# Fitting a nanobody to a nucleotidyl transferase domain

A surface that mixes acidic, basic and hydrophobic side chains with exposed backbone poses a chemical problem: a binder must cover the nonpolar parts while compensating the polar groups it strips of water. The target here, a polymerase nucleotidyl transferase domain-containing protein from Cyanobacteriota, offered such a surface to a 126-residue nanobody.

Target sequence: MEGSCPPTTSTVAAIRRRKRDQRIVLLRQQASALLMDHPNAHLWLFGSWARGDWDAFSDVDLLAIAPSRGEANRLAEAVLEAGMADDVLALSDQEWQERRTGDDPYWRAIGRDALRLSQP

Starting nanobody: DVQLVESGGGLVQAGGSLRVSCAASGRTFSDYSMGWFRQAPGKEREFVAAILARNGATYYADSVKGRFTISRDSAKNTVYLQMNSLKPEDTAVYYCAAAGLTGRKFYFIPSVYDYWGQGTQVTVSS

Folding the sequences together gives this model.
Amino acid sequence: MEGSCPPTTSTVAAIRRRKRDQRIVLLRQQASALLMDHPNAHLWLFGSWARGDWDAFSDVDLLAIAPSRGEANRLAEAVLEAGMADDVLALSDQEWQERRTGDDPYWRAIGRDALRLSQP
Amino acid sequence: DVQLVESGGGLVQAGGSLRVSCAASGRTFSDYSMGWFRQAPGKEREFVAAILARNGATYYADSVKGRFTISRDSAKNTVYLQMNSLKPEDTAVYYCAAAGLTGRKFYFIPSVYDYWGQGTQVTVSS
């Protein structure tokens, strides 16, 4: 018998967590490269990949955040041009802070789940 | 800042047509995705149609598909909603909205839109 040990079962949860972690590592590498041209800007992951309820067909949902809306729009365009995400929401820093702490249930849910992709 | 002003609402008989317009001022709206939403008395604001900034793609609520057409005229900074085959359930205040949307997933969510007009009343009589 091969090593006398049957293969240990992997849990679906463990496999899914590893796939999600690998995806997040890739996204952080892509964000790091892209943000070299966008000072004081940052990217956040939200949606099913951030929540963990993703499937094989889930889009990558990103927030492009910068000191001004114009700068955030330029980052969002760069994200789309690079093929990093299908959908991007662009906000200024102040708009992002206001939405995260405000009364809108849609933005409060995003604020709870969002994962920063840019690292110091 | 983007300022949005709707016009062209009114009273129309069922089966009729009406065109509402949304004039944008301040910035060039070609950088913004534009949406039409509507709100009937006692109901939540609901999505009607959108036209995306990046690729000009259009989207419609199922309830208006085939009857309504969204378009834009970038030279006039104006977005239009042509409404044909109108029904009494189309009666609502119609709102124009603008957002920095890119892509196909968020166009129907009111919370994503940063700028809103004051609305124009459309009333469809039976």

All structures and outcomes were computed, and none was measured. Numbering runs sequentially along each chain, without an antibody scheme.

The starting design made contact mainly through its third complementarity-determining region (CDR3), while Arg54 in CDR2 reached a target helix. At each step, a script applied several changes to the best design so far. All changed positions except 54 lay in CDR3.

## 1. G103N/F106Y

G103N/F106Y was predicted to destabilize the complex. Binder Gly103 had grazed target Asp87, and Phe106 had rested against target Phe46, Asp87 and Leu89. The variant could not be placed reliably, leaving the loss unexplained, and it was discarded.

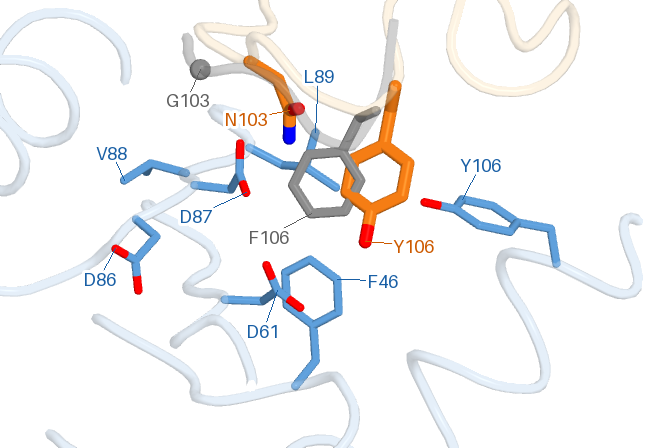
F106Y and G103N near target Phe46, Asp61, Asp87 and Leu89, with old side chains gray, new ones orange and target residues blue. Only one of the repeated predictions is pictured each time, with dashes for its possible hydrogen bonds; some don't hold up in repeat predictions, and the text doesn't count them.

## 2. R54K/L101E/S111T

The predicted effect of R54K/L101E/S111T on binding was strongly negative. Binder Arg54 had paired with target Glu77, Leu101 had brushed target Leu89, and Ser111 had hydrogen-bonded to target Asp104. No dependable pose emerged to show which change mattered, and the starting design stood.

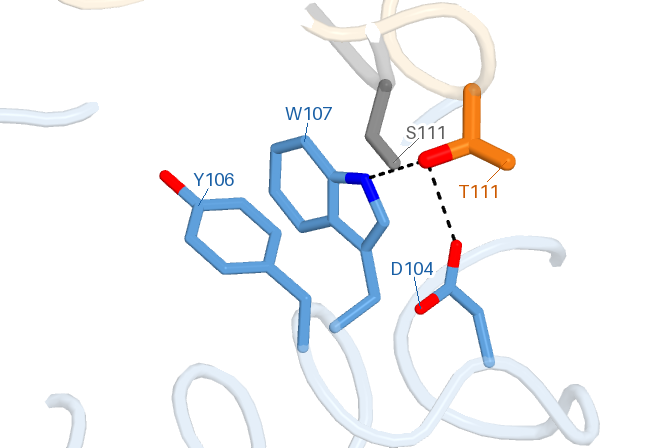
S111T beside target Asp104, Tyr106 and Trp107.

## 3. T102Y/D114S

With T102Y/D114S, modelled engagement with the target intensified greatly. Binder Thr102 had only hydrogen-bonded to the backbone of target Val88. Tyr102 paired backbones with that residue, bonded to target Asn73, and lay between the target's helix (Ala76, Glu77, Leu80) and strand (Val88, Ala90).

Binder Ser114 traded salt bridges with target Arg69 and Arg99 for a hydrogen bond to Arg99, removing a negative charge near target Glu95. Ring burial and reduced repulsion may both have helped. Both changes were kept.

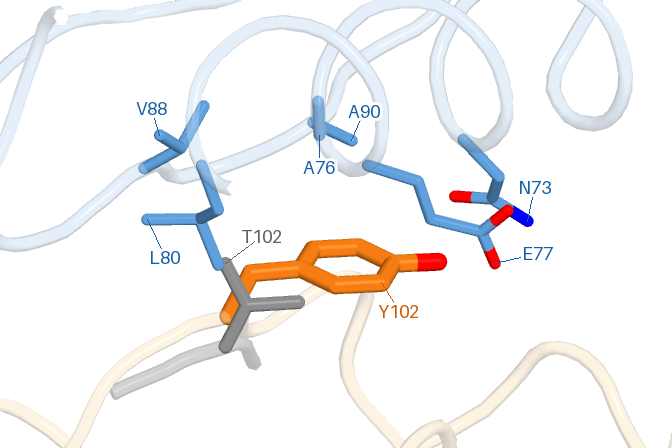
T102Y among target Asn73, Ala76, Glu77, Leu80, Val88 and Ala90.

## 4. R54L/F106Y/S114D

R54L/F106Y/S114D sharply destabilized the computed complex and was dropped. Binder Leu54 lost arginine's salt bridges to target Glu77 and Glu81, and Tyr102 lost packing against target Glu77 and Val88. These losses may have outweighed a new hydrogen bond from binder Tyr106 to target Asp61 and the restored salt bridges of binder Asp114.

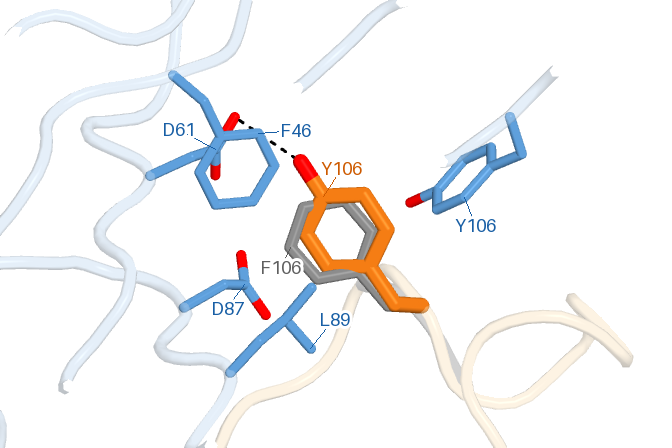
F106Y beside target Phe46, Asp61, Asp87 and Leu89.

## 5. R54K/A99E/Y102L

The effect of R54K/A99E/Y102L on predicted binding was roughly neutral. In the binder, Leu102 gave up the tyrosine's broad packing and Lys54 lost the arginine's salt bridges. However, Glu99 formed a salt bridge with target Arg69, which alanine had scarcely reached, and this perhaps compensated. The changes were not retained.

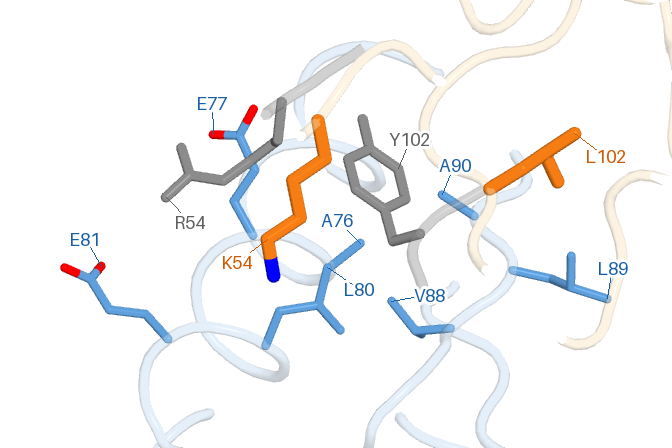
Y102L and R54K near target Glu77, Leu80, Glu81 and Val88.

## 6. F106Y/S111H

The F106Y/S111H variant's engagement was expected to remain about steady. Binder Tyr106 added a hydrogen bond to target Asp61, while His111 kept serine's contacts and also leaned on target Asp104. Binder Tyr102 lost touch with target Ala90, possibly offsetting these additions. The design from step 3 stayed.

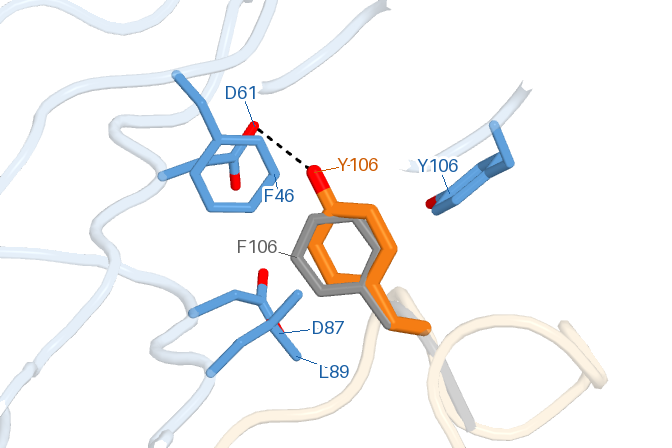
F106Y with target Phe46, Asp61, Asp87 and Leu89.

## 7. G100T/R104N

G100T/R104N destabilized the modelled complex and was set aside. Binder positions 100 and 104 kept their backbone hydrogen bonds, to target Ala90 and Asp87 respectively. Thr100 added contacts with target Arg69, Asn73 and Ala90, but binder Tyr102 no longer reached Ala90. Crowding was one possible cause, and removing a positive charge near an acidic patch was another.

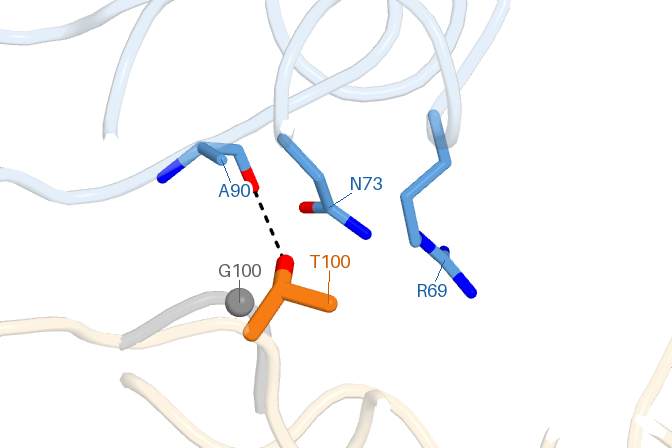
G100T beside target Arg69, Asn73 and Ala90.

## 8. F108D/S111H/S114Y

The computed effect of F108D/S111H/S114Y on binding was positive. Whereas binder Ser114 had only bonded to target Arg99, Tyr114 lay against target Leu91, Glu95, Arg99 and Trp107 and hydrogen-bonded to the Ala90 backbone. A neutral ring plausibly suited this patch of opposing charges.

Binder His111 again added packing against target Asp104, position 108 made no lasting contact before or after, and Asp31 and Tyr32 in CDR1 gained contacts. All three changes were carried forward.

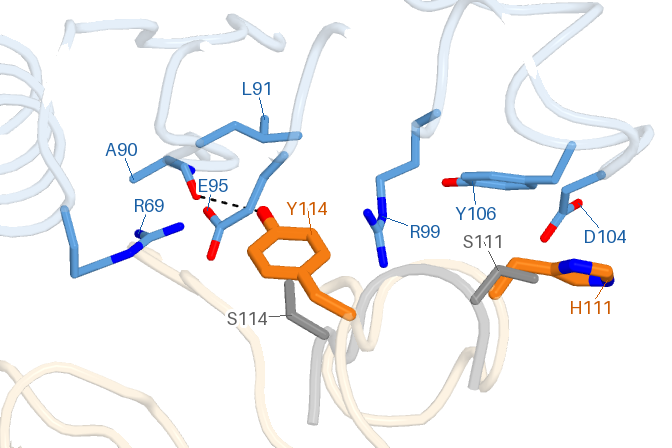
S114Y and S111H near target Ala90, Leu91, Glu95, Arg99 and Asp104.

## 9. Y102F/H111N/Y114D

Predicted engagement faded with Y102F/H111N/Y114D, which was not kept. Lacking the hydroxyl, binder Phe102 lost the bond to target Asn73, as well as contact with Leu80. Binder Asp114 exchanged most of the ring's packing for salt bridges and sat near the like-charged target Glu95. Binder Asn111 preserved histidine's contacts, making it the less likely cause.

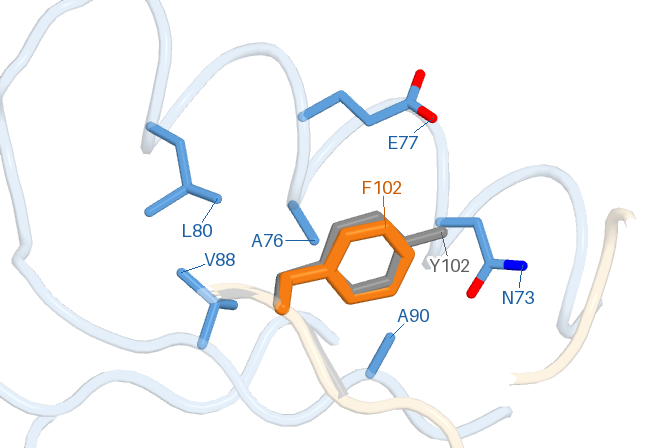
Y102F among target Asn73, Ala76, Leu80 and Val88.

## 10. G100I/Y102A

G100I/Y102A was predicted to destabilize the complex severely and was discarded. Binder Ile100 touched target Asn73 and Ala90 but lost glycine's backbone bond to Ala90. Binder Ala102 retained only its contact with target Leu80, losing the backbone bond to Val88. The loop had apparently loosened from the target strand.

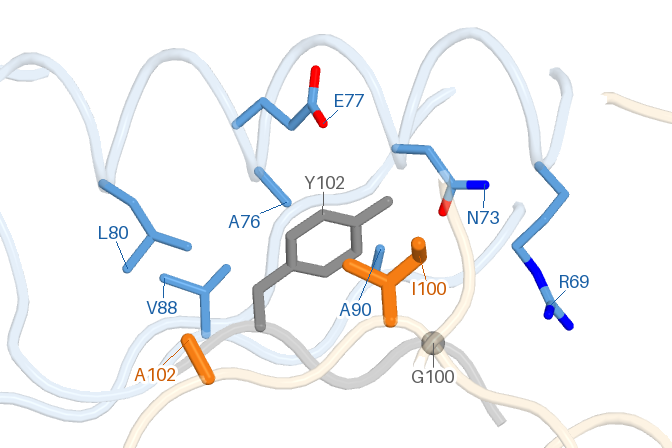
Y102A and G100I near target Asn73, Leu80, Val88 and Ala90.

## 11. Y102F/V112I/Y114D

Y102F/V112I/Y114D had a negative effect on modelled binding. Binder Ile112 extended valine's contact with target Tyr106 to Leu89 and Trp107. This seemingly could not repay the losses shared with step 9, namely the bond to target Asn73 and the ring packing at binder position 114. The design from step 8 remained.

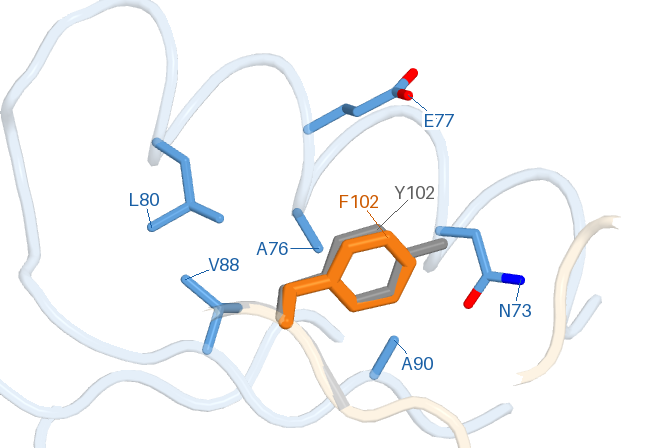
Y102F beside target Asn73, Glu77, Leu80 and Ala90.

## 12. G100Y/Y113H

The G100Y/Y113H variant's computed engagement faded sharply, and it was dropped. Binder Gly100 had paired backbones with target Ala90, whereas Tyr113 had only skimmed target Arg99. A ring at position 100 may have obstructed that pairing, but without a trustworthy pose this remained conjecture.

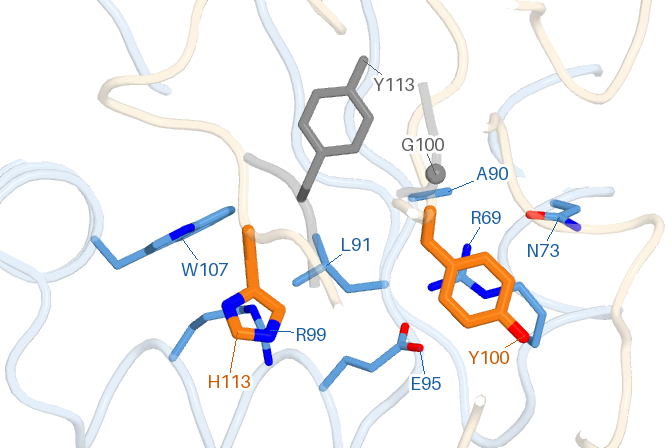
G100Y and Y113H laid onto the earlier design's pose, near target Arg69, Asn73, Ala90 and Arg99.

## 13. R54Y/F106Y/I109L

R54Y/F106Y/I109L stabilized the predicted complex and gave the new best design so far. Binder Tyr54 kept arginine's contact with target Leu80 but left Glu77, and Leu109, like isoleucine, rested on target Tyr106. The binder's own Tyr106 retained phenylalanine's packing and bonded to target Asp61. That bond may have helped, although it had also appeared in steps 4 and 6 without an overall gain.

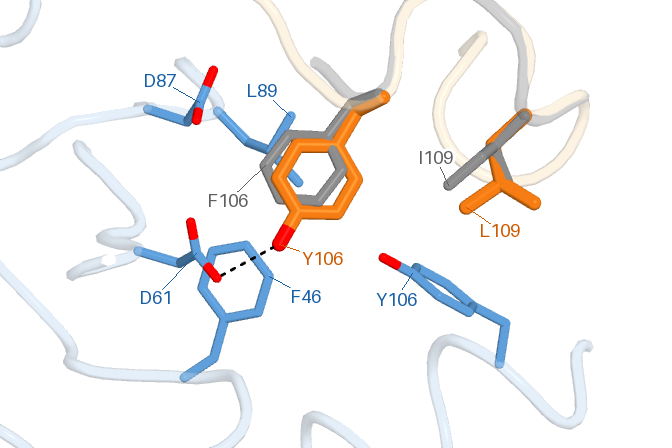
F106Y and I109L near target Phe46, Asp61, Leu89 and Tyr106.

## 14. Y102V/V112F/Y114L

The expected effect of Y102V/V112F/Y114L on binding was strongly negative. Binder Val102 lost target Asn73 and much of the tyrosine's packing, Leu114 lost target Ala90 and Leu91, and Lys105 lost its salt bridge to target Asp61. Binder Phe112 reached further than valine, to target Phe46, Trp107 and Ile110, but apparently could not compensate. None of the changes was kept.

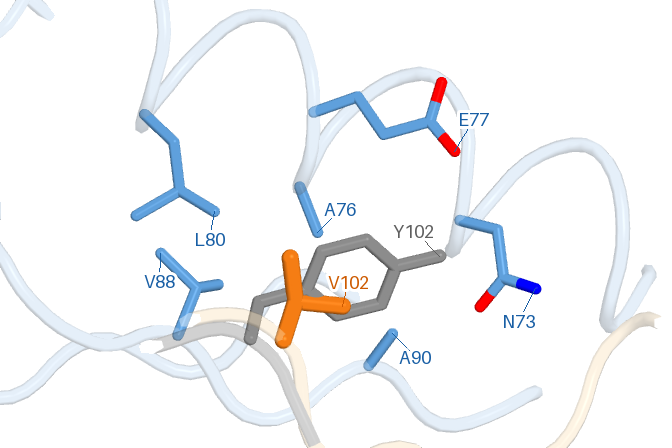
Y102V among target Asn73, Ala76, Leu80 and Val88.

## 15. K105N/Y106R/Y115K

With K105N/Y106R/Y115K, modelled engagement fell steeply, and the variant was set aside. Binder Asn105 lacked lysine's salt bridges to target Asp59 and Asp61. Binder Arg106 paired with Asp61 instead but abandoned target Asp87 and Leu89, while Lys115 lost tyrosine's bond and packing with target Glu95. Positive charge seemed a poor substitute for these rings, even beside acids.

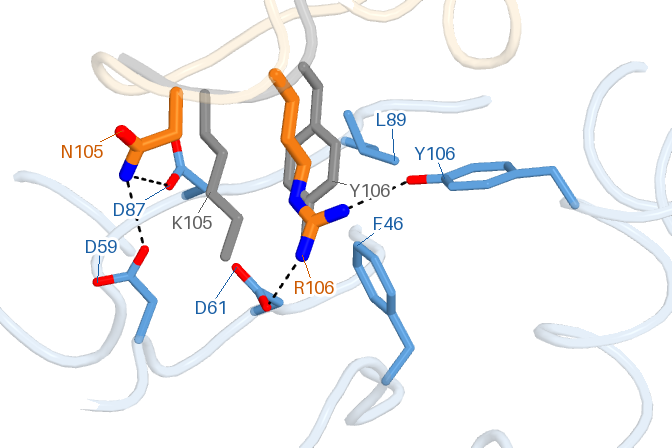
Y106R and K105N near target Phe46, Asp59, Asp61 and Asp87.

## 16. L101V/Y102D/K105Q

L101V/Y102D/K105Q greatly destabilized the computed complex and was discarded. Binder Asp102 lost most of the ring's contacts and put a carboxylate against target Leu80, probably at a desolvation cost. Binder Gln105 replaced lysine's salt bridges with a hydrogen bond to target Asp59. Closer contact between binder Val101 and target Leu89, and new salt bridges from binder Arg104, did not rescue the variant.

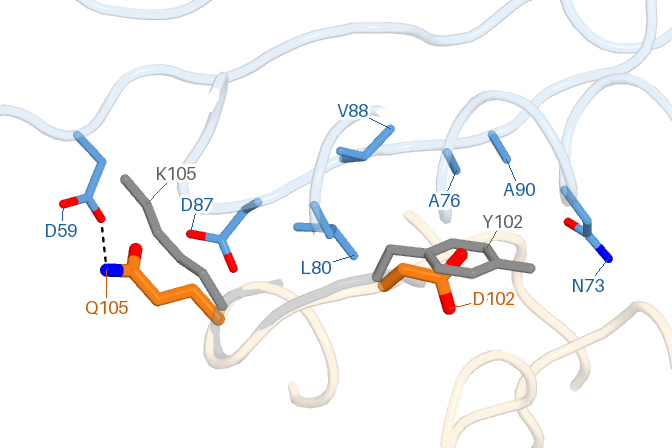
Y102D and K105Q near target Asp59, Asn73, Leu80 and Asp87.

## What the predictions favored

The best design overall came from step 13. It carried R54Y/T102Y/F106Y/F108D/I109L/S111H/D114Y, had a confidently modelled interface, and was predicted to bind far better than the start.

Final nanobody: DVQLVESGGGLVQAGGSLRVSCAASGRTFSDYSMGWFRQAPGKEREFVAAILAYNGATYYADSVKGRFTISRDSAKNTVYLQMNSLKPEDTAVYYCAAAGLYGRKYYDLPHVYYYWGQGTQVTVSS

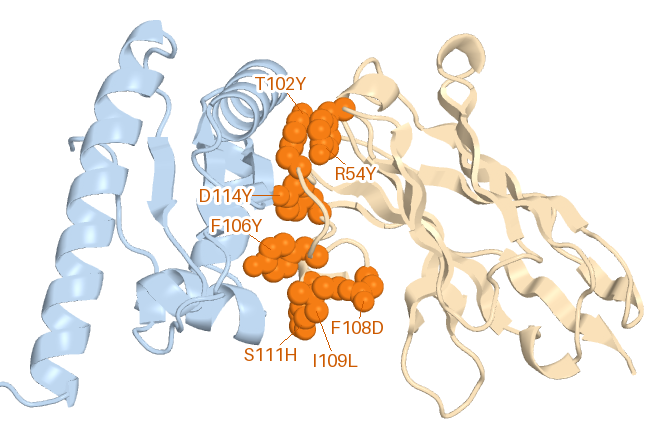
The final complex, with the target pale blue, the binder pale orange and side chains that differ from the start as orange spheres.

Because every step combined changes, preferences at single positions remained inferences. The predictions favored a CDR3 that paired its backbone with target Val88 and Ala90, with glycine at binder position 100. They favored tyrosines that both packed and hydrogen-bonded: one at 102, between helix and strand, and one at 114, against target Glu95 and Arg99. Binder Lys105 suited target Asp59 and Asp61, an aromatic ring at 106 suited target Phe46 and Leu89, and aliphatic residues at 109 and 112 covered target Tyr106.

The predictions disfavored designs with larger residues at binder position 100, aspartate at 114, neutral amides at 105, or small or acidic residues at 102. Gaining salt bridges while giving up ring packing at best broke even.